Student: The target is tail tubular protein A, from a bacterial source, and this sequence may be just one domain of it: MATKIDLVSAALVLIGDTPINSLIGNSRAQQVANALYDSIVKNELTKHRWGFARAKAQLALTTEVPVDQEWQSIYQLPADILFLIKLYPSVNYQIYGNKVYTNNTGPLYCDYIYDVPEANWPFYFSKMIEYALAKDFATSIRDSSASRVEMSAEYVNASRMARYTDSQQYPITPITSNPFVNVRY

The starting binder is a nanobody, numbered sequentially along its chain rather than by an antibody scheme: QVQLVESGGGLVQAGGSLRLSCAASGFTSQFFRMGWYRQAPGKEREFVAAIALIGGITYYADSVKGRFTISRDNAKNTVYLQMNSLKPEDTAVYYCAVDLELGDLDEGDYDYWGQGTQVTVSS

Here is the predicted structure of the unmutated complex.
């Protein structure tokens, strides 16, 4: 089970620095980790269509009344959403803030990417994040262009492996049509 | 019907600044990530920066981190790229792009592209 401190410490060790046991403090490592960690993780969660980070939910209909008369209903997006993939049923809509404005009046569902907690990350994603952190820490903490180049190469390799492994565990299934069409399996 | 109009390009001395903008129109209600790519003569098109509609998540190429800042104005459906500390190697045609589905940034999986705006950084 990965934690933020475990990932930060692994990244520090990769660049030849000392692991930490707390993010509370004023060391350069602590300051840089606190400044960069969340943005790096959210970027990586949204750089690719990660199957482990995909979810579906029913959106809660709110009691708010749209002010512009163009829309009939306002639905609440999930609090942990990072990217909206699709709505069901397919309807016209606009997003303002974390809400969906639409003329749909019944149940509304979404398919989306969410902010998966570190404890739920597959090992291949955790490893990729270690290199993504190490890449940025190399310049921000160690001021080392050589370490950044080395960690960037490791990140590219880890990222390719992570995307491949994720696609094997969460394949896109083409069987949503008539079974008689799938004769070449 | 979908249009992306870039503006703000031009000639600037090294160390200077420019602000690019991209106004998007004709989009219905699909959720987007908007971004910037650039292409120098004789080189492949490369990713520069992007911003997500939900959450305001920003993405930067390593070559521009710390110098470029992407932002958006949701009311105007417009994305801005503030380019500071410009270098001659930043000289390129800058393209705005819109992503309807979450694609891989490095592979240029964007659905709509603008016409481009020239940025020239003299030494």
């Amino acid at each position: 089970m990965a934690t933020k401190i475990d990932l930060v410490s692994a990244a520090l060790v990769l660049i030849g620095d000392t692991p930490i046991n707390s993010l509370i403090g004023n060391s350069r490592a602590q300051q840089v980790a606190n400044a960069l960690y969340d943005s790096i993780v959210k970027n990586e969660l949204t750089k690719h269509r990660w199957g482990f980070a995909r979810a579906k939910a029913q959106l809660a209909l709110t009691t708010e009344v749209p002010v512009d008369q163009e829309w009939q209903s306002i639905y609440q997006l999930p609090a942990d959403i990072l990217f909206l993939i699709k709505l069901y049923p397919s309807v016209n809509y606009q997003i303002y803030g974390n809400k969906v404005y639409t003329n749909n009046t019944g149940p509304l569902y979404c398919d989306y990417i969410y902010d998966v907690p570190e404890a739920n990350w597959p090992f291949y994603f955790s490893k990729m994040i270690e290199y993504a952190l190490a890449k940025d820490f190399a310049t921000s903490i160690r001021d080392s262009s050589a370490s950044r180049v080395e960690m960037s190469a490791e990140y590219v390799n880890a990222s390719r492996m992570a995307r491949y492994t994720d696609s094997q565990q969460y394949p896109i299934t083409p069987i949503t049509s008539n079974p008689f069409v799938n004769v070449r399996y | 019907q979908v249009q992306l109009v870039e503006s703000g390009g031009g000639l600037v001395q090294a160390g200077g600044s420019l602000r690019l903008s991209c106004a998007a129109s004709g989009f219905t209600s699909q959720f987007f990530r908007m971004g910037w790519y650039r292409q120098a003569p004789g080189k492949e098109r490369e990713f520069v920066a992007a911003i997500a509609l939900i959450g305001g998540i920003t993405y930067y190429a390593d070559s521009v981190k710390g110098r470029f800042t992407i932002s958006r104005d949701n009311a105007k459906n417009t994305v801005y790229l503030q380019m500071n500390s410009l270098k001659p190697e930043d000289t390129a045609v800058y393209y705005c792009a819109v992503d309807l589905e979450l694609g891989d940034l490095d592979e240029g999986d964007y659905d709509y592209w603008g016409q481009g705006t020239q940025v020239t950084v003299s030494s």

Where on the target does it sit?

Tutor: The site takes in a helix and loop from Lys42 to Arg49, a stretch from Ile81 to Lys86, and another from Val91 to Ile95. All the structures and binding effects here come from computation rather than measurement. Each variant is compared with the template, meaning the best design so far.

Student: The binder's Tyr59, in CDR2, rests against the target's Asn43, Thr46 and Lys47 and hydrogen-bonds to Thr46. Briefly: Y59K and binding?

Tutor: It is predicted to impair it severely, and no reliable pose emerges. Lysine probably cannot replace the ring's broad contact with the helix, and it brings positive charge near the target's Lys47.

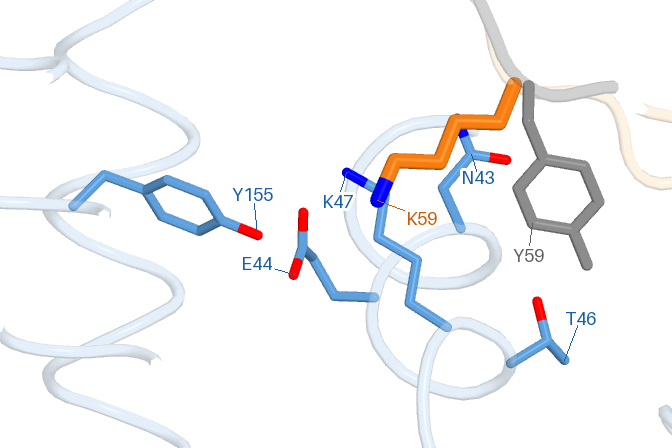
Y59K laid onto the template's pose near the target's Asn43, Thr46 and Lys47, with the old side chain gray, the new one orange and target residues blue. In every panel, a dashed line is a polar contact in that particular model; some don't hold up in repeat predictions, and the text doesn't count them.

Student: Asp104, in CDR3, hydrogen-bonds to the target's His48. Does D104Q impair binding?

Tutor: Yes, predicted binding is impaired, and the pose becomes uncertain. Glutamine can form hydrogen bonds too, but it is longer and uncharged, which may suit this basic patch less well.

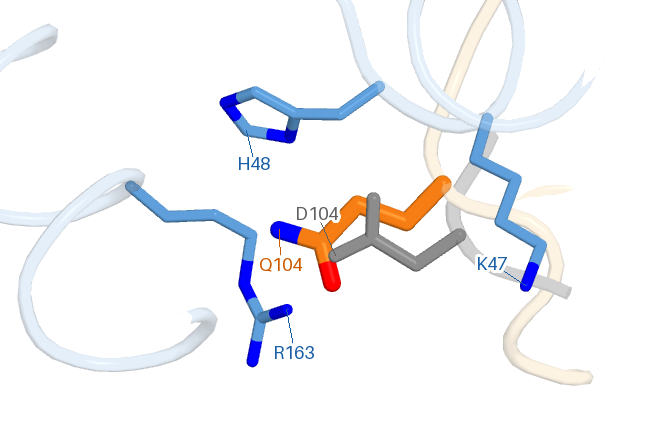
D104Q with the target's Lys47, His48 and Arg163.

Student: Ile57, in CDR2, touches the target's Asn43 and Leu82. Does I57V disrupt association?

Tutor: Yes, modelled association is disrupted, with no dependable placement of the binder. Valine is one carbon smaller and may fall short of those neighbours.

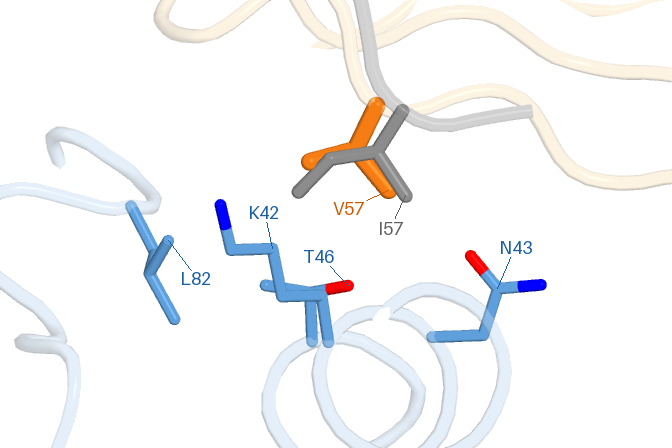
I57V with the target's Lys42, Asn43, Thr46 and Leu82.

Student: Back to Asp104 and its bond to the target's His48. Suppose D104T were present. Would the nanobody become a poorer binder?

Tutor: Yes, a much poorer one by prediction, again without a trustworthy pose. Threonine is short and polar but neutral, so the missing carboxylate is a plausible cause.

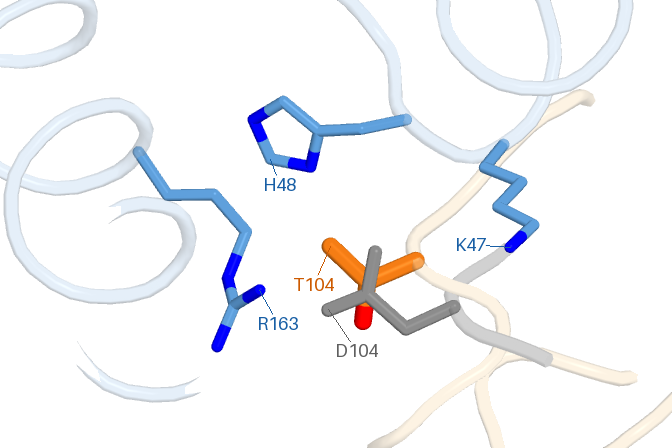
D104T beside the target's Lys47, His48 and Arg163.

Student: Ser29, in CDR1, lies against the target's Tyr93 and makes a backbone hydrogen bond to it. Would S29L disrupt binding?

Tutor: Yes, binding is expected to suffer greatly, and the complex cannot be modelled with confidence. A bulky, nonpolar side chain probably fits badly against the exposed backbone groups there.

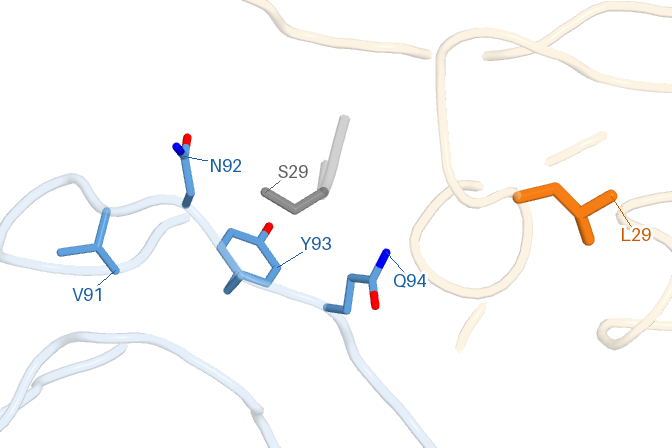
S29L laid onto the template's pose by the target's Val91, Asn92, Tyr93 and Gln94.

Student: Leu102, in CDR3, nestles among the target's Thr46, His48, Arg49 and Phe83, and its backbone bonds to Arg49. Briefly: L102E and binding?

Tutor: The prediction is a severe impairment, with no convincing pose. Although Arg49 is close, glutamate would probably bury its charge in a partly hydrophobic spot, losing contact with water at considerable cost.

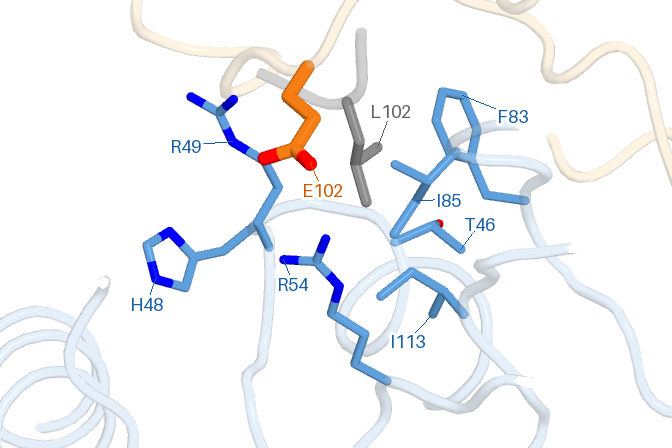
L102E laid onto the template's pose among the target's Thr46, His48, Arg49 and Phe83.

Student: Take Ser29 again, next to the target's Tyr93. Does S29N impair binding?

Tutor: No, it improves predicted binding, and this variant becomes the template. Asn29 still touches Tyr93 and hydrogen-bonds to the backbone of both Val91 and Tyr93. Nearby, the binder's Thr28 gains a bond to Asn92, its Gln30 meets Gln94, and its Arg33 meets Phe83. The amide seems to give this loop a polar partner that leucine cannot.

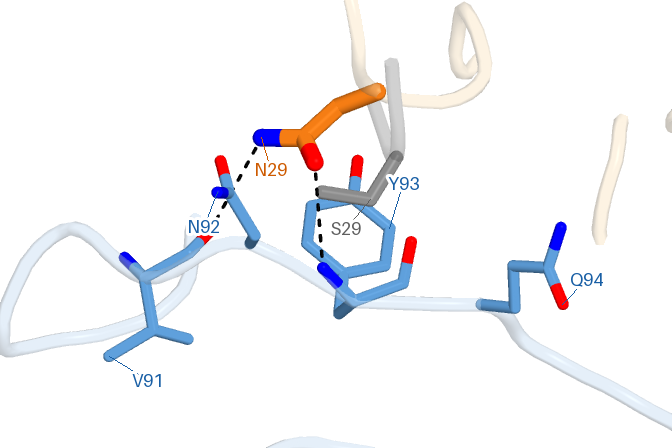
S29N with the target's Val91, Asn92, Tyr93 and Gln94.

Student: Phe32, in CDR1, sits against the target's Phe83, Leu84 and Tyr93. Does F32Q disrupt association?

Tutor: No, association is strongly promoted in the model, and F32Q joins S29N in the template. Gln32 keeps contact with Phe83 and Leu84 and now hydrogen-bonds to Tyr93. Its methylenes can lie along the hydrophobic surface while its tip makes a bond unavailable to phenylalanine, which probably explains the gain.

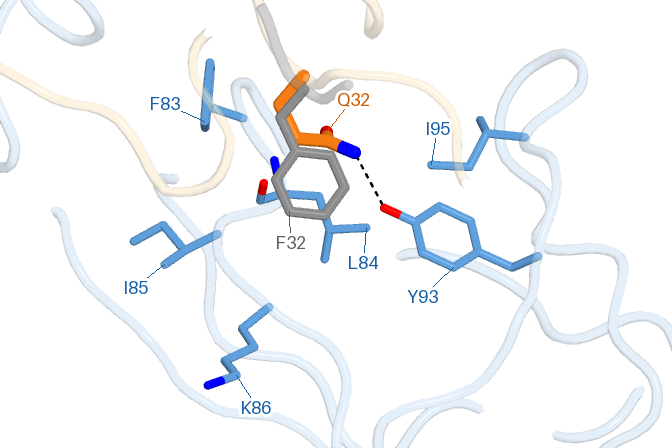
F32Q with the target's Phe83, Leu84, Tyr93 and Ile95.

Student: Leu53, in CDR2, touches the target's Ile95. Suppose L53W were present. Would that make a poorer binder?

Tutor: Yes, a far poorer one is predicted. Trp53 finds no lasting contact with the target. The binder's Gln30 now touches Tyr93 but loses its bond to Ile95's backbone, Asn29 loses its bond to Val91, and Glu101 loses its salt bridge with Lys86. The large ring may fail to fit and unsettle the neighbouring loops.

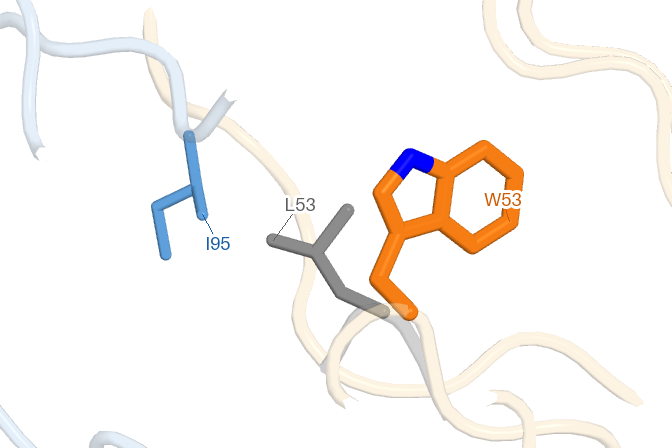
L53W with the target's Ile95.

Student: In this template, Asp104 touches and hydrogen-bonds to the target's His48 and forms a salt bridge with Arg163. Would D104G disrupt binding?

Tutor: Yes, computed binding falls sharply. Gly104 only grazes Lys47 and His48. The binder also loses Glu101's backbone bond to Arg49 and Arg33's contact with Phe83, suggesting that the aspartate helps hold more than its own position.

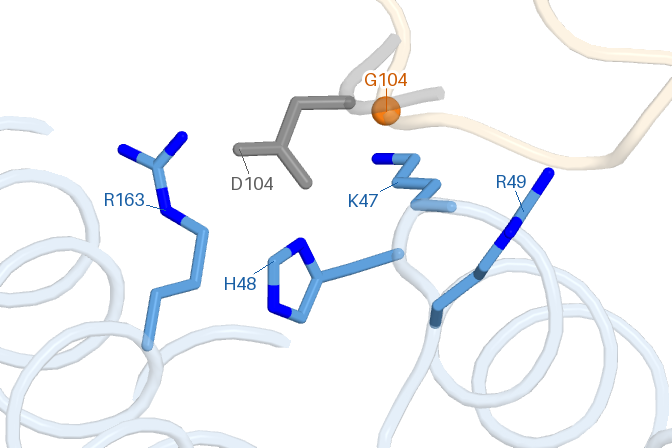
D104G with the target's Lys47, His48, Arg49 and Arg163.

Student: Arg33, in CDR1, bonds to the backbone of the target's Thr46 and leans on Phe83. Briefly: R33K and binding?

Tutor: It impairs predicted binding badly. Lys33 keeps both interactions, so the local contacts do not explain the size of the drop. Elsewhere, the binder's Asn29 and Glu101 lose their bonds to Val91 and Arg49, perhaps reflecting a subtle shift in pose.

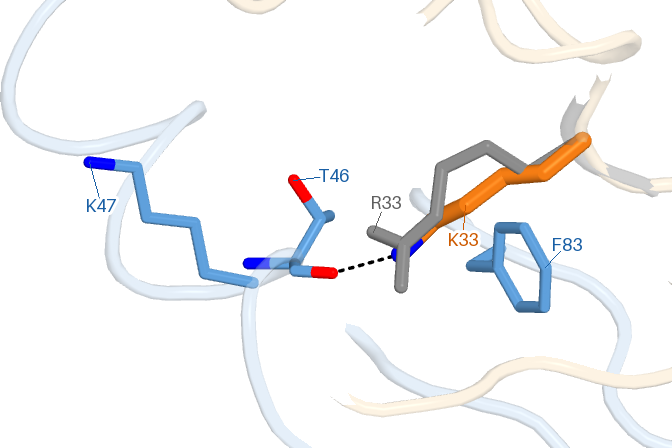
R33K with the target's Thr46, Lys47 and Phe83.

Student: Leu102 now contacts the target's His48, Arg49, Phe83 and Ile113. Does L102G impair binding?

Tutor: No, modelled binding improves, and the substitution is carried into the template. Gly102 makes a backbone-to-backbone hydrogen bond with Ile85. The binder's Ala52 reaches Phe83, Glu101 settles against Lys86, and Asp104 bonds to Arg49's backbone, although Glu101's bond to Arg49 and Ile54's contact with Leu84 go. Removing the side chain probably lets CDR3 settle closer, whereas glutamate keeps the bulk and adds charge.

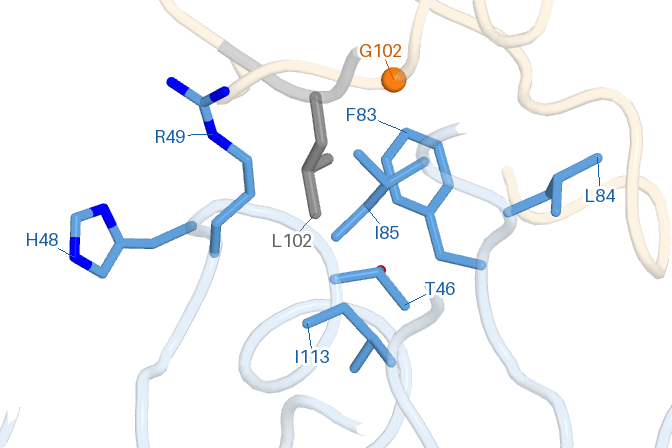
L102G with the target's His48, Arg49, Phe83, Ile85 and Ile113.

Student: Leu105, in CDR3, lies along the target's Lys47, and their backbones share a hydrogen bond. Does L105I disrupt association?

Tutor: Yes, predicted association weakens. Ile105 keeps both interactions and Gly102 gains a backbone bond to Arg49, but the binder's Asp104 and Asp109 lose their salt bridges with that arginine. Branching next to the backbone may reshape the loop enough to displace them.

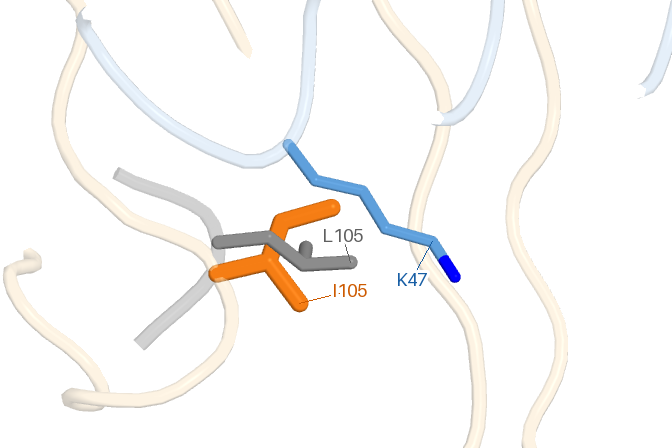
L105I with the target's Lys47.

Student: Asp104 currently touches and bonds to the target's His48, and engages Arg49 through both its backbone and a salt bridge. Suppose D104K were present. Would the binder be poorer?

Tutor: Yes, it is expected to be much poorer. Lys104 merely rests against His48, and the binder's Asp109 also loses its bridge to Arg49. New contacts from Ile54 to Phe83 and Leu84, and from Gly102 to Arg49, do not compensate. Reversing the charge beside an arginine probably causes repulsion, and every replacement here points to a need for the acid.

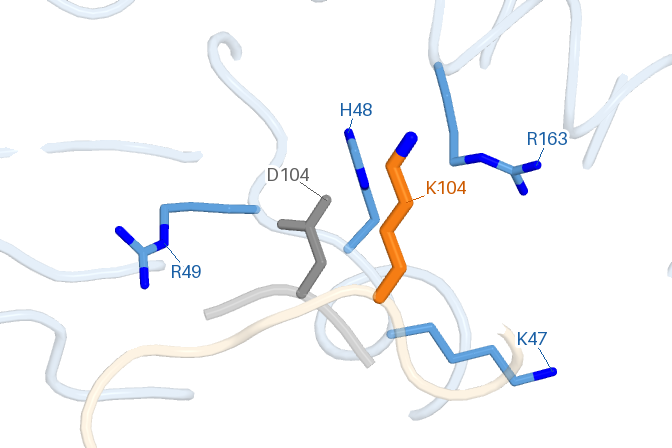
D104K with the target's Lys47, His48, Arg49 and Arg163.

Student: Asn29 bonds to the backbone of the target's Val91 and Tyr93 and touches Asn92 and Tyr93. Would N29D disrupt binding?

Tutor: Yes, the model shows a large loss. Asp29 retains only its contact with Tyr93. The binder's Thr28 loses its bond to Asn92, Asp104 loses its bridge to Arg49, and Ile54 trades Leu82 for Leu84. Aspartate has nearly asparagine's shape, but like leucine it lacks a side-chain hydrogen-bond donor, which the target's backbone carbonyls probably need.

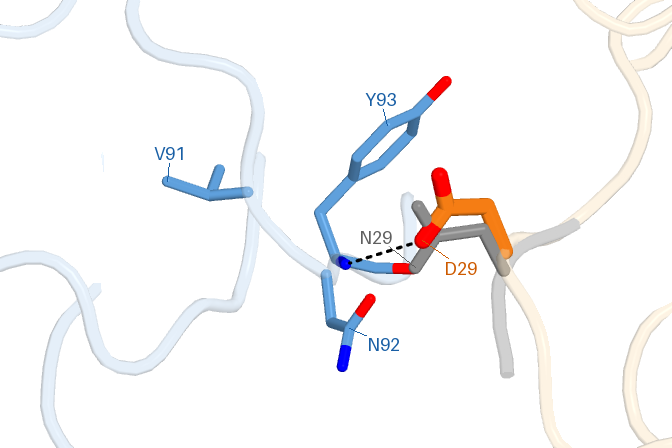
N29D with the target's Val91, Asn92 and Tyr93.

Student: Ile54, in CDR2, touches the target's Leu82 and Ile95. Briefly: I54L and binding?

Tutor: No appreciable effect is predicted, so the template stays. Leu54 contacts Leu77, Ile81 and Phe83 instead, apparently exchanging one set of hydrophobic neighbours for an equivalent one.

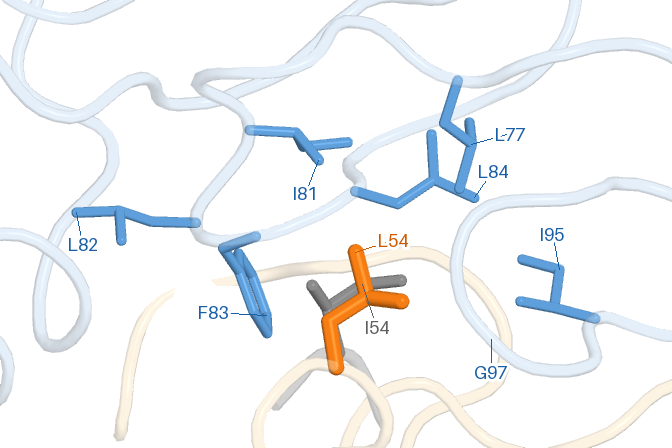
I54L with the target's Leu77, Ile81, Leu82, Phe83 and Ile95.

Student: Which design comes out best overall?

Tutor: The one carrying S29N, F32Q and L102G. Its interface is confidently modelled, and it is predicted to bind far better than the starting nanobody. Its sequence is: QVQLVESGGGLVQAGGSLRLSCAASGFTNQFQRMGWYRQAPGKEREFVAAIALIGGITYYADSVKGRFTISRDNAKNTVYLQMNSLKPEDTAVYYCAVDLEGGDLDEGDYDYWGQGTQVTVSS

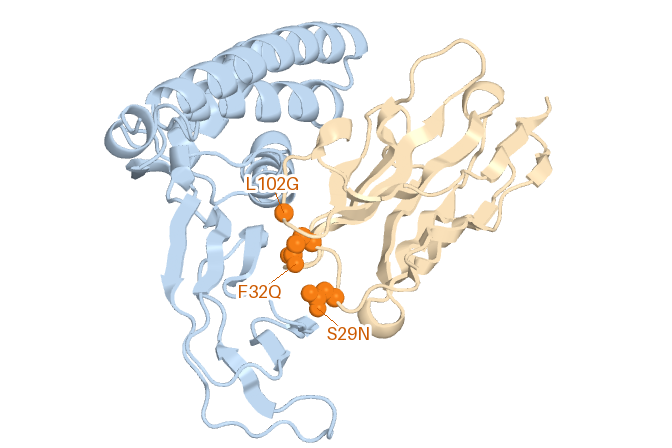
The final complex, with the target pale blue, the binder pale orange and the side chains that differ from the start as orange spheres.

Student: So what does this target want from a binder?

Tutor: In CDR1, the predictions favor neutral amides: asparagine at 29 for the target's backbone at Val91 and Tyr93, and glutamine at 32 to cover Phe83 and Leu84 while bonding to Tyr93. They also prefer arginine to lysine at 33.

In CDR2, they favor tyrosine at 59 against the target's helix, and medium-sized aliphatic side chains: leucine at 53, and isoleucine or leucine at 54. Isoleucine beats valine at 57 in the starting design, though it makes no notable contact in the final one.

In CDR3, they favor glycine at 102 for backbone pairing with the target's Ile85, aspartate at 104 for His48 and Arg49, and leucine at 105 along Lys47. Acids at binder positions 101 and 109 also pair with the target's Lys86 and Arg49.

The predictions argue against lysine at 59 or 104, a neutral residue at 104, an acid at 29 or 102, leucine at 29, tryptophan at 53 and isoleucine at 105.